# Mutations in a minibinder against DinB

The target was the bacterial damage-inducible protein DinB.

Target sequence: MVDIVDYLHRLFAYDDWANREVLGALHSAATPPARSLKLIAHILSAEGLWLARLSQQKAVLPVWPDLTFAECDAEAERLAVSWRSYLEECQEHGLSRQIEYVNSKGESWTSRVDDVLLHVVTHSAYHRGQIASDMRAAGLTPAYTDFIHGVRQGLVK

Starting binder sequence: SVSVDDLSDDEQQEWLKYFRYALNQGDFGALSEEDKAELQAFIDAGDLLNVARLLARGFGMDVEDEDDLFEEVVFFIFN

In silico complex, binder last:
Amino acid sequence: MVDIVDYLHRLFAYDDWANREVLGALHSAATPPARSLKLIAHILSAEGLWLARLSQQKAVLPVWPDLTFAECDAEAERLAVSWRSYLEECQEHGLSRQIEYVNSKGESWTSRVDDVLLHVVTHSAYHRGQIASDMRAAGLTPAYTDFIHGVRQGLVK
Amino acid sequence: SVSVDDLSDDEQQEWLKYFRYALNQGDFGALSEEDKAELQAFIDAGDLLNVARLLARGFGMDVEDEDDLFEEVVFFIFN
């Protein structure tokens, strides 16, 4: 039996593992597709942007940053720590709380915290799918990041 | 799919406004300074098709059908 907060911790642990698997696959490739590196950097920047919005802070990275693999590794580590800390605090503030933000088009929106949290995980998976497709099209072996695979390997508890 | 030719003049100006906002707030760190300057020039000229072409090239997008180009670029950039 898994309560919602425990499940969110599992989803974000999965997300961190999956992003690192993708980084590893891209870093191991002789010539990774140029779009794929931009996409993994975007995943990490978008996660940071949403965390900043939830915490009423300004994002540090542009939404489409120019990051090296080392910078992506560092950002993934920072995000893993920061998201864990956020989820631990989030229980006190309620998952149905709403936040206000301005999107990339300059439009004002309000969204529920729980919807934002699910969006972070699903948005990352969406772009990891693009990376996997691009890598296969280039004749490269993409990372295997199915959620159930991570669970079966004991990488997501 | 929605191409630039399917958009009214007002709709094209709305999309140019969105791309201008994103560029001005620094969203495109992944583009070279040359590409950002060229992007700004196409936005200022009201040339939405070449905005889309530049972004597709700058982000390494391989769009097989030109009729899908604009829609694929907007989905990529704003997601």

All structures and changes in binding described here were predicted by computation, and none was measured.

## D27N, G60Q, F76Y and N79T

The first variant changed binder D to N at position 27, G to Q at 60, F to Y at 76 and N to T at 79. D27 had lain against target V63 and W64, G60 had grazed R35, F76 had contacted R35, L39 and W64, and the N79 backbone had hydrogen-bonded to H42, H123 and H127. The combination was predicted to be severely damaging. No reliable binding mode emerged, and no single mutation could be blamed.

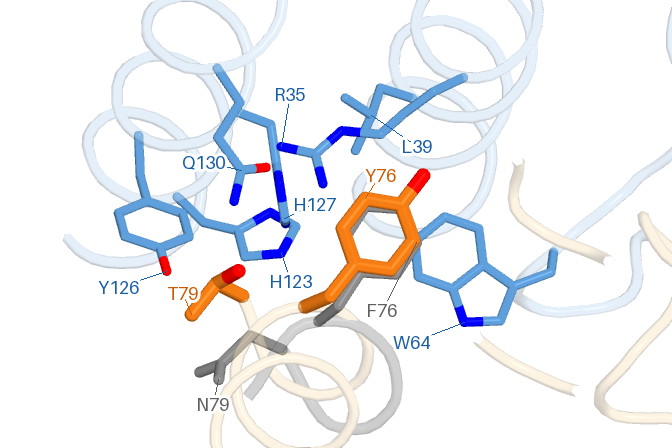
F76Y and N79T laid onto the parent's pose near target L39, W64, H123 and H127, with old side chains gray, new ones orange and target residues blue. Each close-up shows one of several predicted models, with close polar atoms joined by dashes; the discussion ignores those that don't recur across predictions.

## Y21M and F28L

Y to M at position 21 replaced a helical residue resting on target S104, K105 and G106, while F to L at position 28 replaced a loop residue against target W64. Predicted binding weakened greatly, leaving no dependable pose. The aromatic rings may have offered flat surfaces that aliphatic chains could not match.

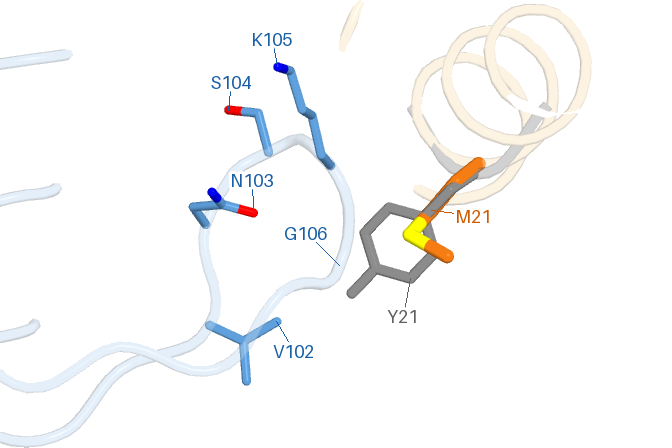
Y21M beside target residues V102 to G106.

## D27E

D to E at position 27 lengthened a loop residue that touched target V63 and paired its backbone with W64. The variant was expected to be a weaker binder. E27 kept both interactions and added a hydrogen bond to the V63 backbone, so the contacts did not explain the decline.

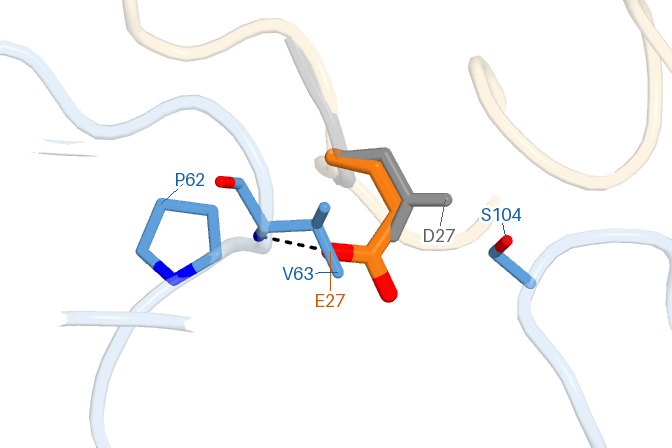
D27E near target P62 and V63.

## Y18W and F59Q

Y to W at position 18 accompanied F to Q at position 59. Y18 had lain on target K105 and hydrogen-bonded to E107, and F59 had met K38 and W64. The pair was predicted to be highly damaging, and the binder could not be placed with confidence. Either the bulkier ring at 18 or lost hydrophobic packing at 59 could have been responsible.

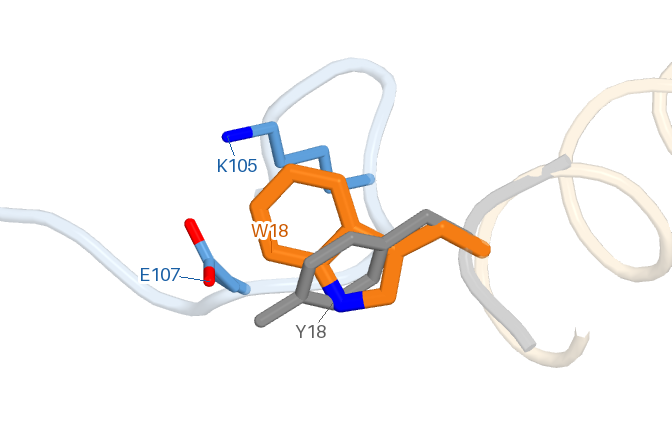
Y18W laid onto the parent's pose beside target K105 and E107.

## Q25L

Q to L at position 25 altered a first-helix residue that only brushed target N103 and S104. This was predicted to weaken binding sharply. No credible pose remained, suggesting that this position beside polar target residues was ill suited to a hydrophobic side chain.

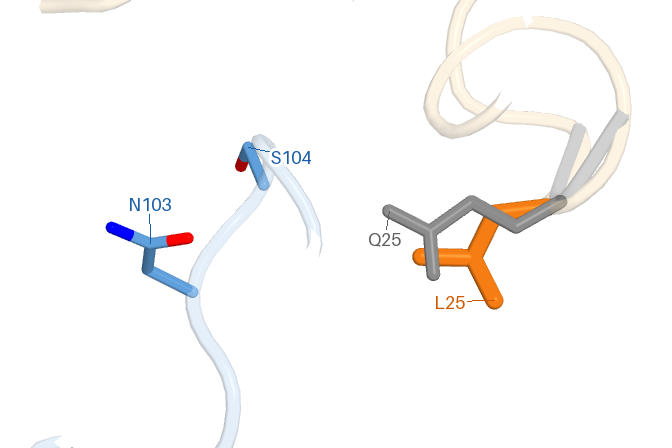
Q25L near target N103 and S104.

## I77F

I to F at position 77 enlarged a fourth-helix residue whose backbone hydrogen-bonded to target W64. A weaker binder was expected. F77 leaned on W64 in place of that bond, binder A30 shifted from target K38 and W64 toward D66, and binder Y18 lost its bond to target E107. The ring probably displaced the binder.

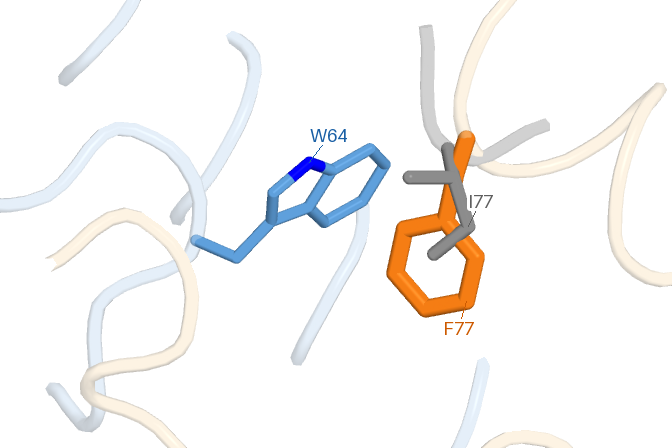
I77F beside target W64.

## Y18Q and Q25E

Y to Q at position 18 removed the ring that contacted target K105 and E107, and Q to E at position 25 put a charge at the margin of N103 and S104. Together they were predicted to be advantageous, and the variant became the parent sequence. Q18 still touched K105 but lacked the E107 bond, and E25 made no persistent contact. The contacts offered no clear reason for the gain.

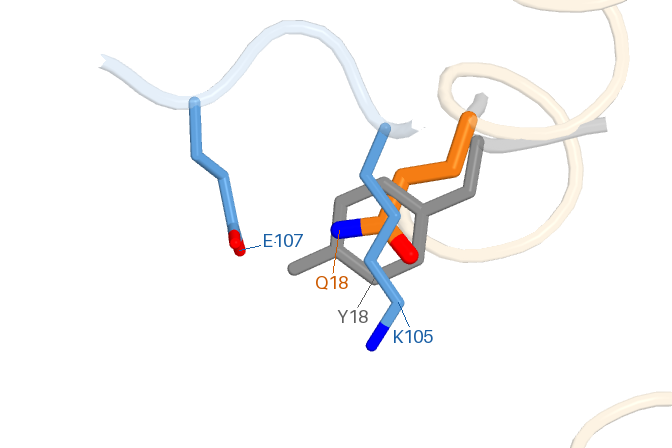
Y18Q beside target K105 and E107.

## Q18E and F75P

Q to E at position 18, which lay against target K105, was combined with F to P at position 75, which had no lasting target contact. The variant was expected to be a much weaker binder. Although binder N79 gained contact with target Y126, E18 sat close to the like charge of target E107. Repulsion there, or distortion of the fourth helix by proline, may have been the cause.

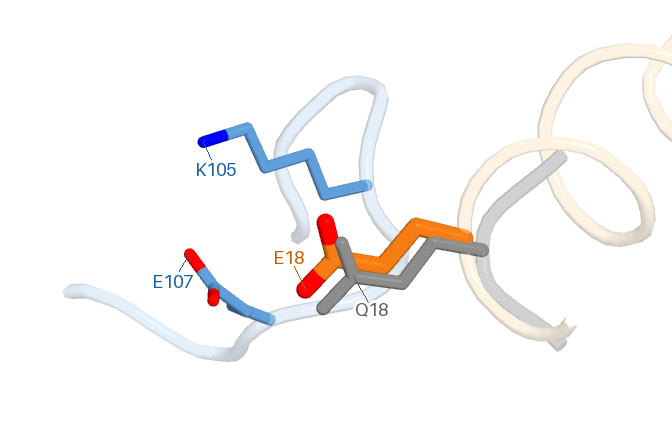
Q18E beside target K105 and E107.

## A30L and F78Q

The next mutations were A to L at position 30, against target K38 and W64, and F to Q at position 78, against S104 and K105. Binding was predicted to weaken markedly. L30 retained the alanine's contacts, but Q78 no longer reached S104. Binder W15, F59 and I77 also lost interactions with target K105, K38 and W64, respectively, suggesting that the interface had loosened broadly.

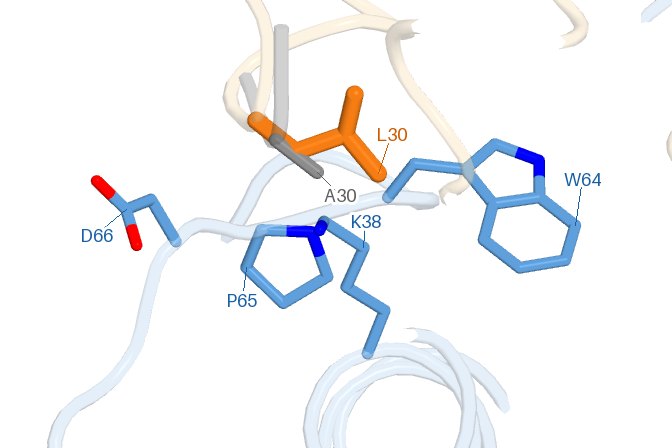
A30L among target K38, W64, P65 and D66.

## Y21R, A30M, F59Y and N79L

This variant changed Y to R at position 21, A to M at 30, F to Y at 59 and N to L at 79. Y21 had covered target V102 and S104 to G106, A30 and F59 had both touched K38 and W64, and the N79 backbone had bonded to H123 and H127. The set was predicted to be very damaging and yielded no trustworthy pose. Arginine near target K105 was one plausible liability among several.

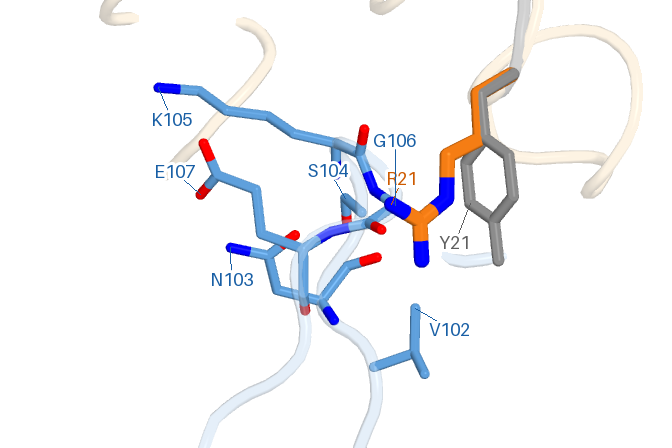
Y21R laid onto the parent's pose beside target V102 to E107.

## Q18D and E25Q

Q to D at position 18 placed an acid against target K105, and E to Q at position 25 neutralized a residue without steady contacts. These mutations were predicted to weaken binding. D18 formed a salt bridge with K105, but binder Y21 lost contact with target V102. The new ion pair apparently did not offset that shift or the loss of E25.

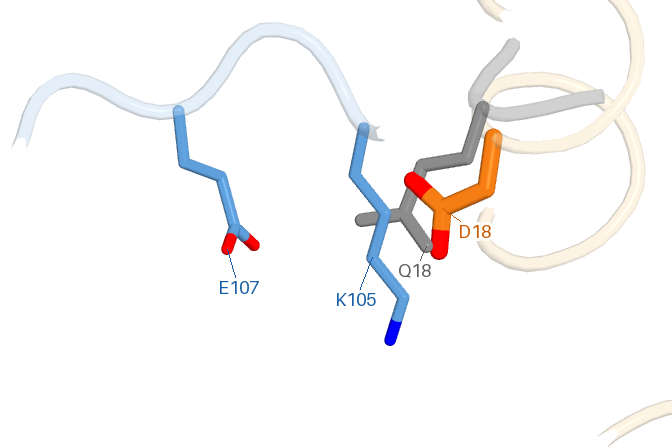
Q18D beside target K105 and E107.

## Q18Y

Q to Y at position 18 restored the original residue against target K105, with E25 retained. The reversion was predicted to be damaging. Y18 recovered its hydrogen bond to target E107, yet glutamine was preferred in this background, for reasons the contacts did not reveal.

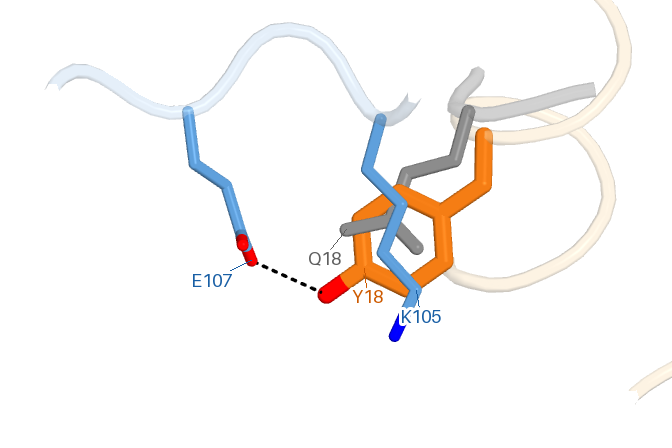
Q18Y beside target K105 and E107.

## G60D

G to D at position 60 added a side chain to a loop that had only skimmed target R35. The mutation was predicted to strengthen binding and was carried into the parent sequence. D60 settled against target A34 and R35 and formed a salt bridge with K38, while the binder G58 backbone gained a hydrogen bond to K38. The acid probably complemented this positively charged helix.

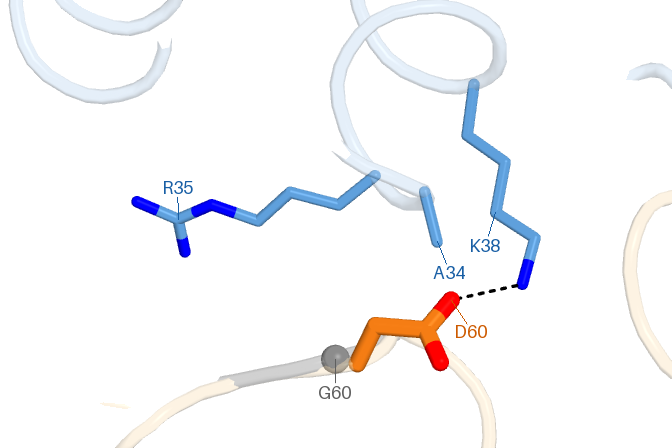
G60D beside target A34, R35 and K38.

## A22F and I77F

A to F at position 22, which had lightly touched target S104, joined I to F at position 77, whose backbone bonded to target W64. The result was expected to be a far weaker binder, and no convincing pose was found. F77 had already been unfavorable alone, and another large ring may have worsened the crowding.

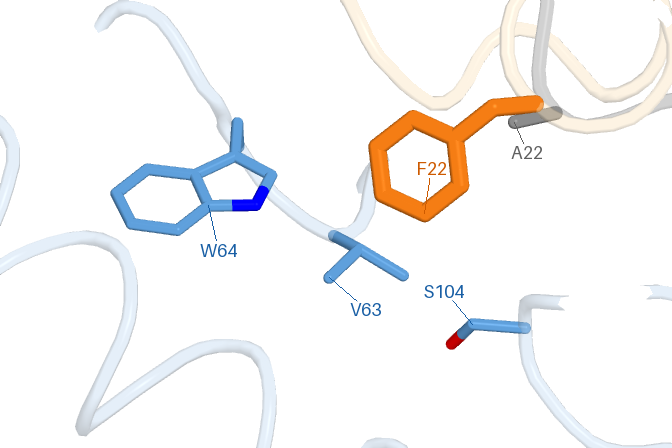
A22F near target V63, W64 and S104.

## W15H, Q18Y, E33A and F75H

The mutations were W to H at position 15, Q to Y at 18, E to A at 33 and F to H at 75. W15 and Q18 had touched target K105, F75 had by then come to rest on target Y126, and E33 had no stable contact. The variant was expected to be a stronger binder and became the parent sequence. Y18 again bonded to target E107, while H15, A33 and H75 made no sustained contacts. Because Y18 alone had been unfavorable earlier, the gain could not be assigned to that bond.

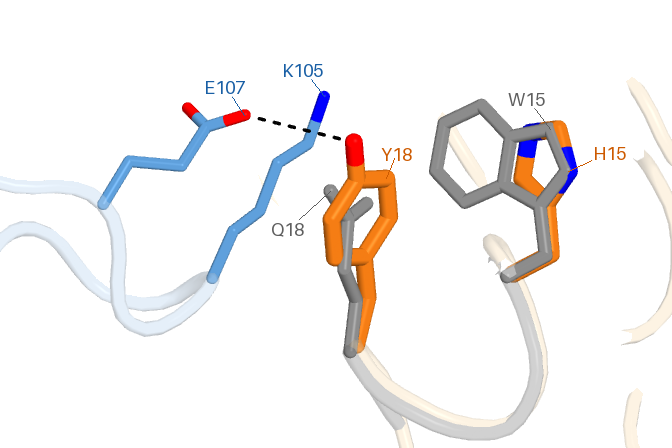
Q18Y and W15H near target K105 and E107.

## F78Y

F to Y at position 78 added a hydroxyl to the ring lying on target S104 and K105. This was predicted to be strongly damaging. Y78 lost its hold on the target, and binder Y18, Y21 and G58 lost interactions with target E107, V102 and K38, respectively, despite new contacts from binder F59 and N79. The site probably had no room for a polar tip.

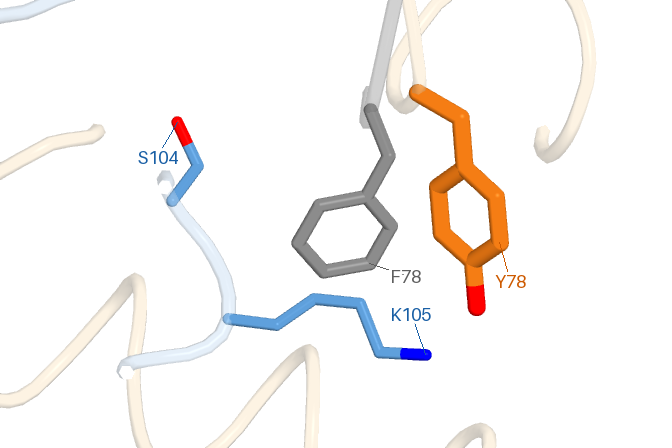
F78Y beside target S104 and K105.

## The final design and what DinB favored

The best design differed from the start by W15H, Q25E, E33A, G60D and F75H. It had a confidently modelled interface and was expected to be a much stronger binder.

Final binder sequence: SVSVDDLSDDEQQEHLKYFRYALNEGDFGALSAEDKAELQAFIDAGDLLNVARLLARGFDMDVEDEDDLFEEVVHFIFN

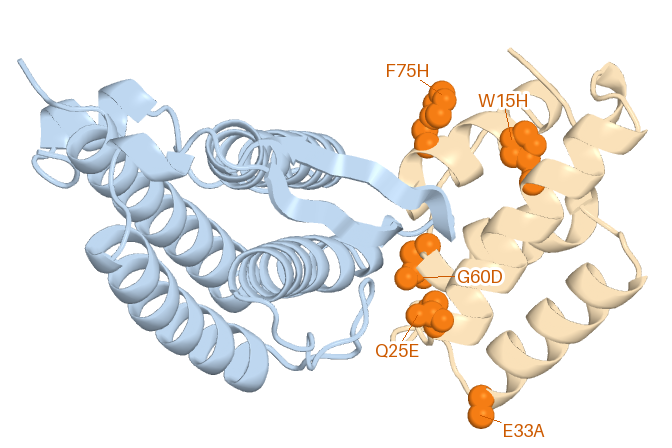
The final complex, with the target pale blue, the binder pale orange and side chains that differ from the start as orange spheres.

The predictions favored a binder that enclosed target W64, using backbone hydrogen bonds from D27, G29, A30 and I77 and the rings of F28, F59 and F76. Binder Y21 and F78 covered the target's S104–K105 loop, and the N79 backbone engaged target H42, H123 and H127. Among the aromatic residues, only F78 was tested alone, so support for the others was indirect.

The clearest predicted gain came from an acid at binder position 60, facing target R35 and K38. Position 18 accommodated Q or Y depending on the background, and position 25 appeared to need a polar residue. The predictions argued against L at 25, E at 27, F at 77 and Y at 78 and, less directly, against acids at 18 and larger residues at 22 or 30.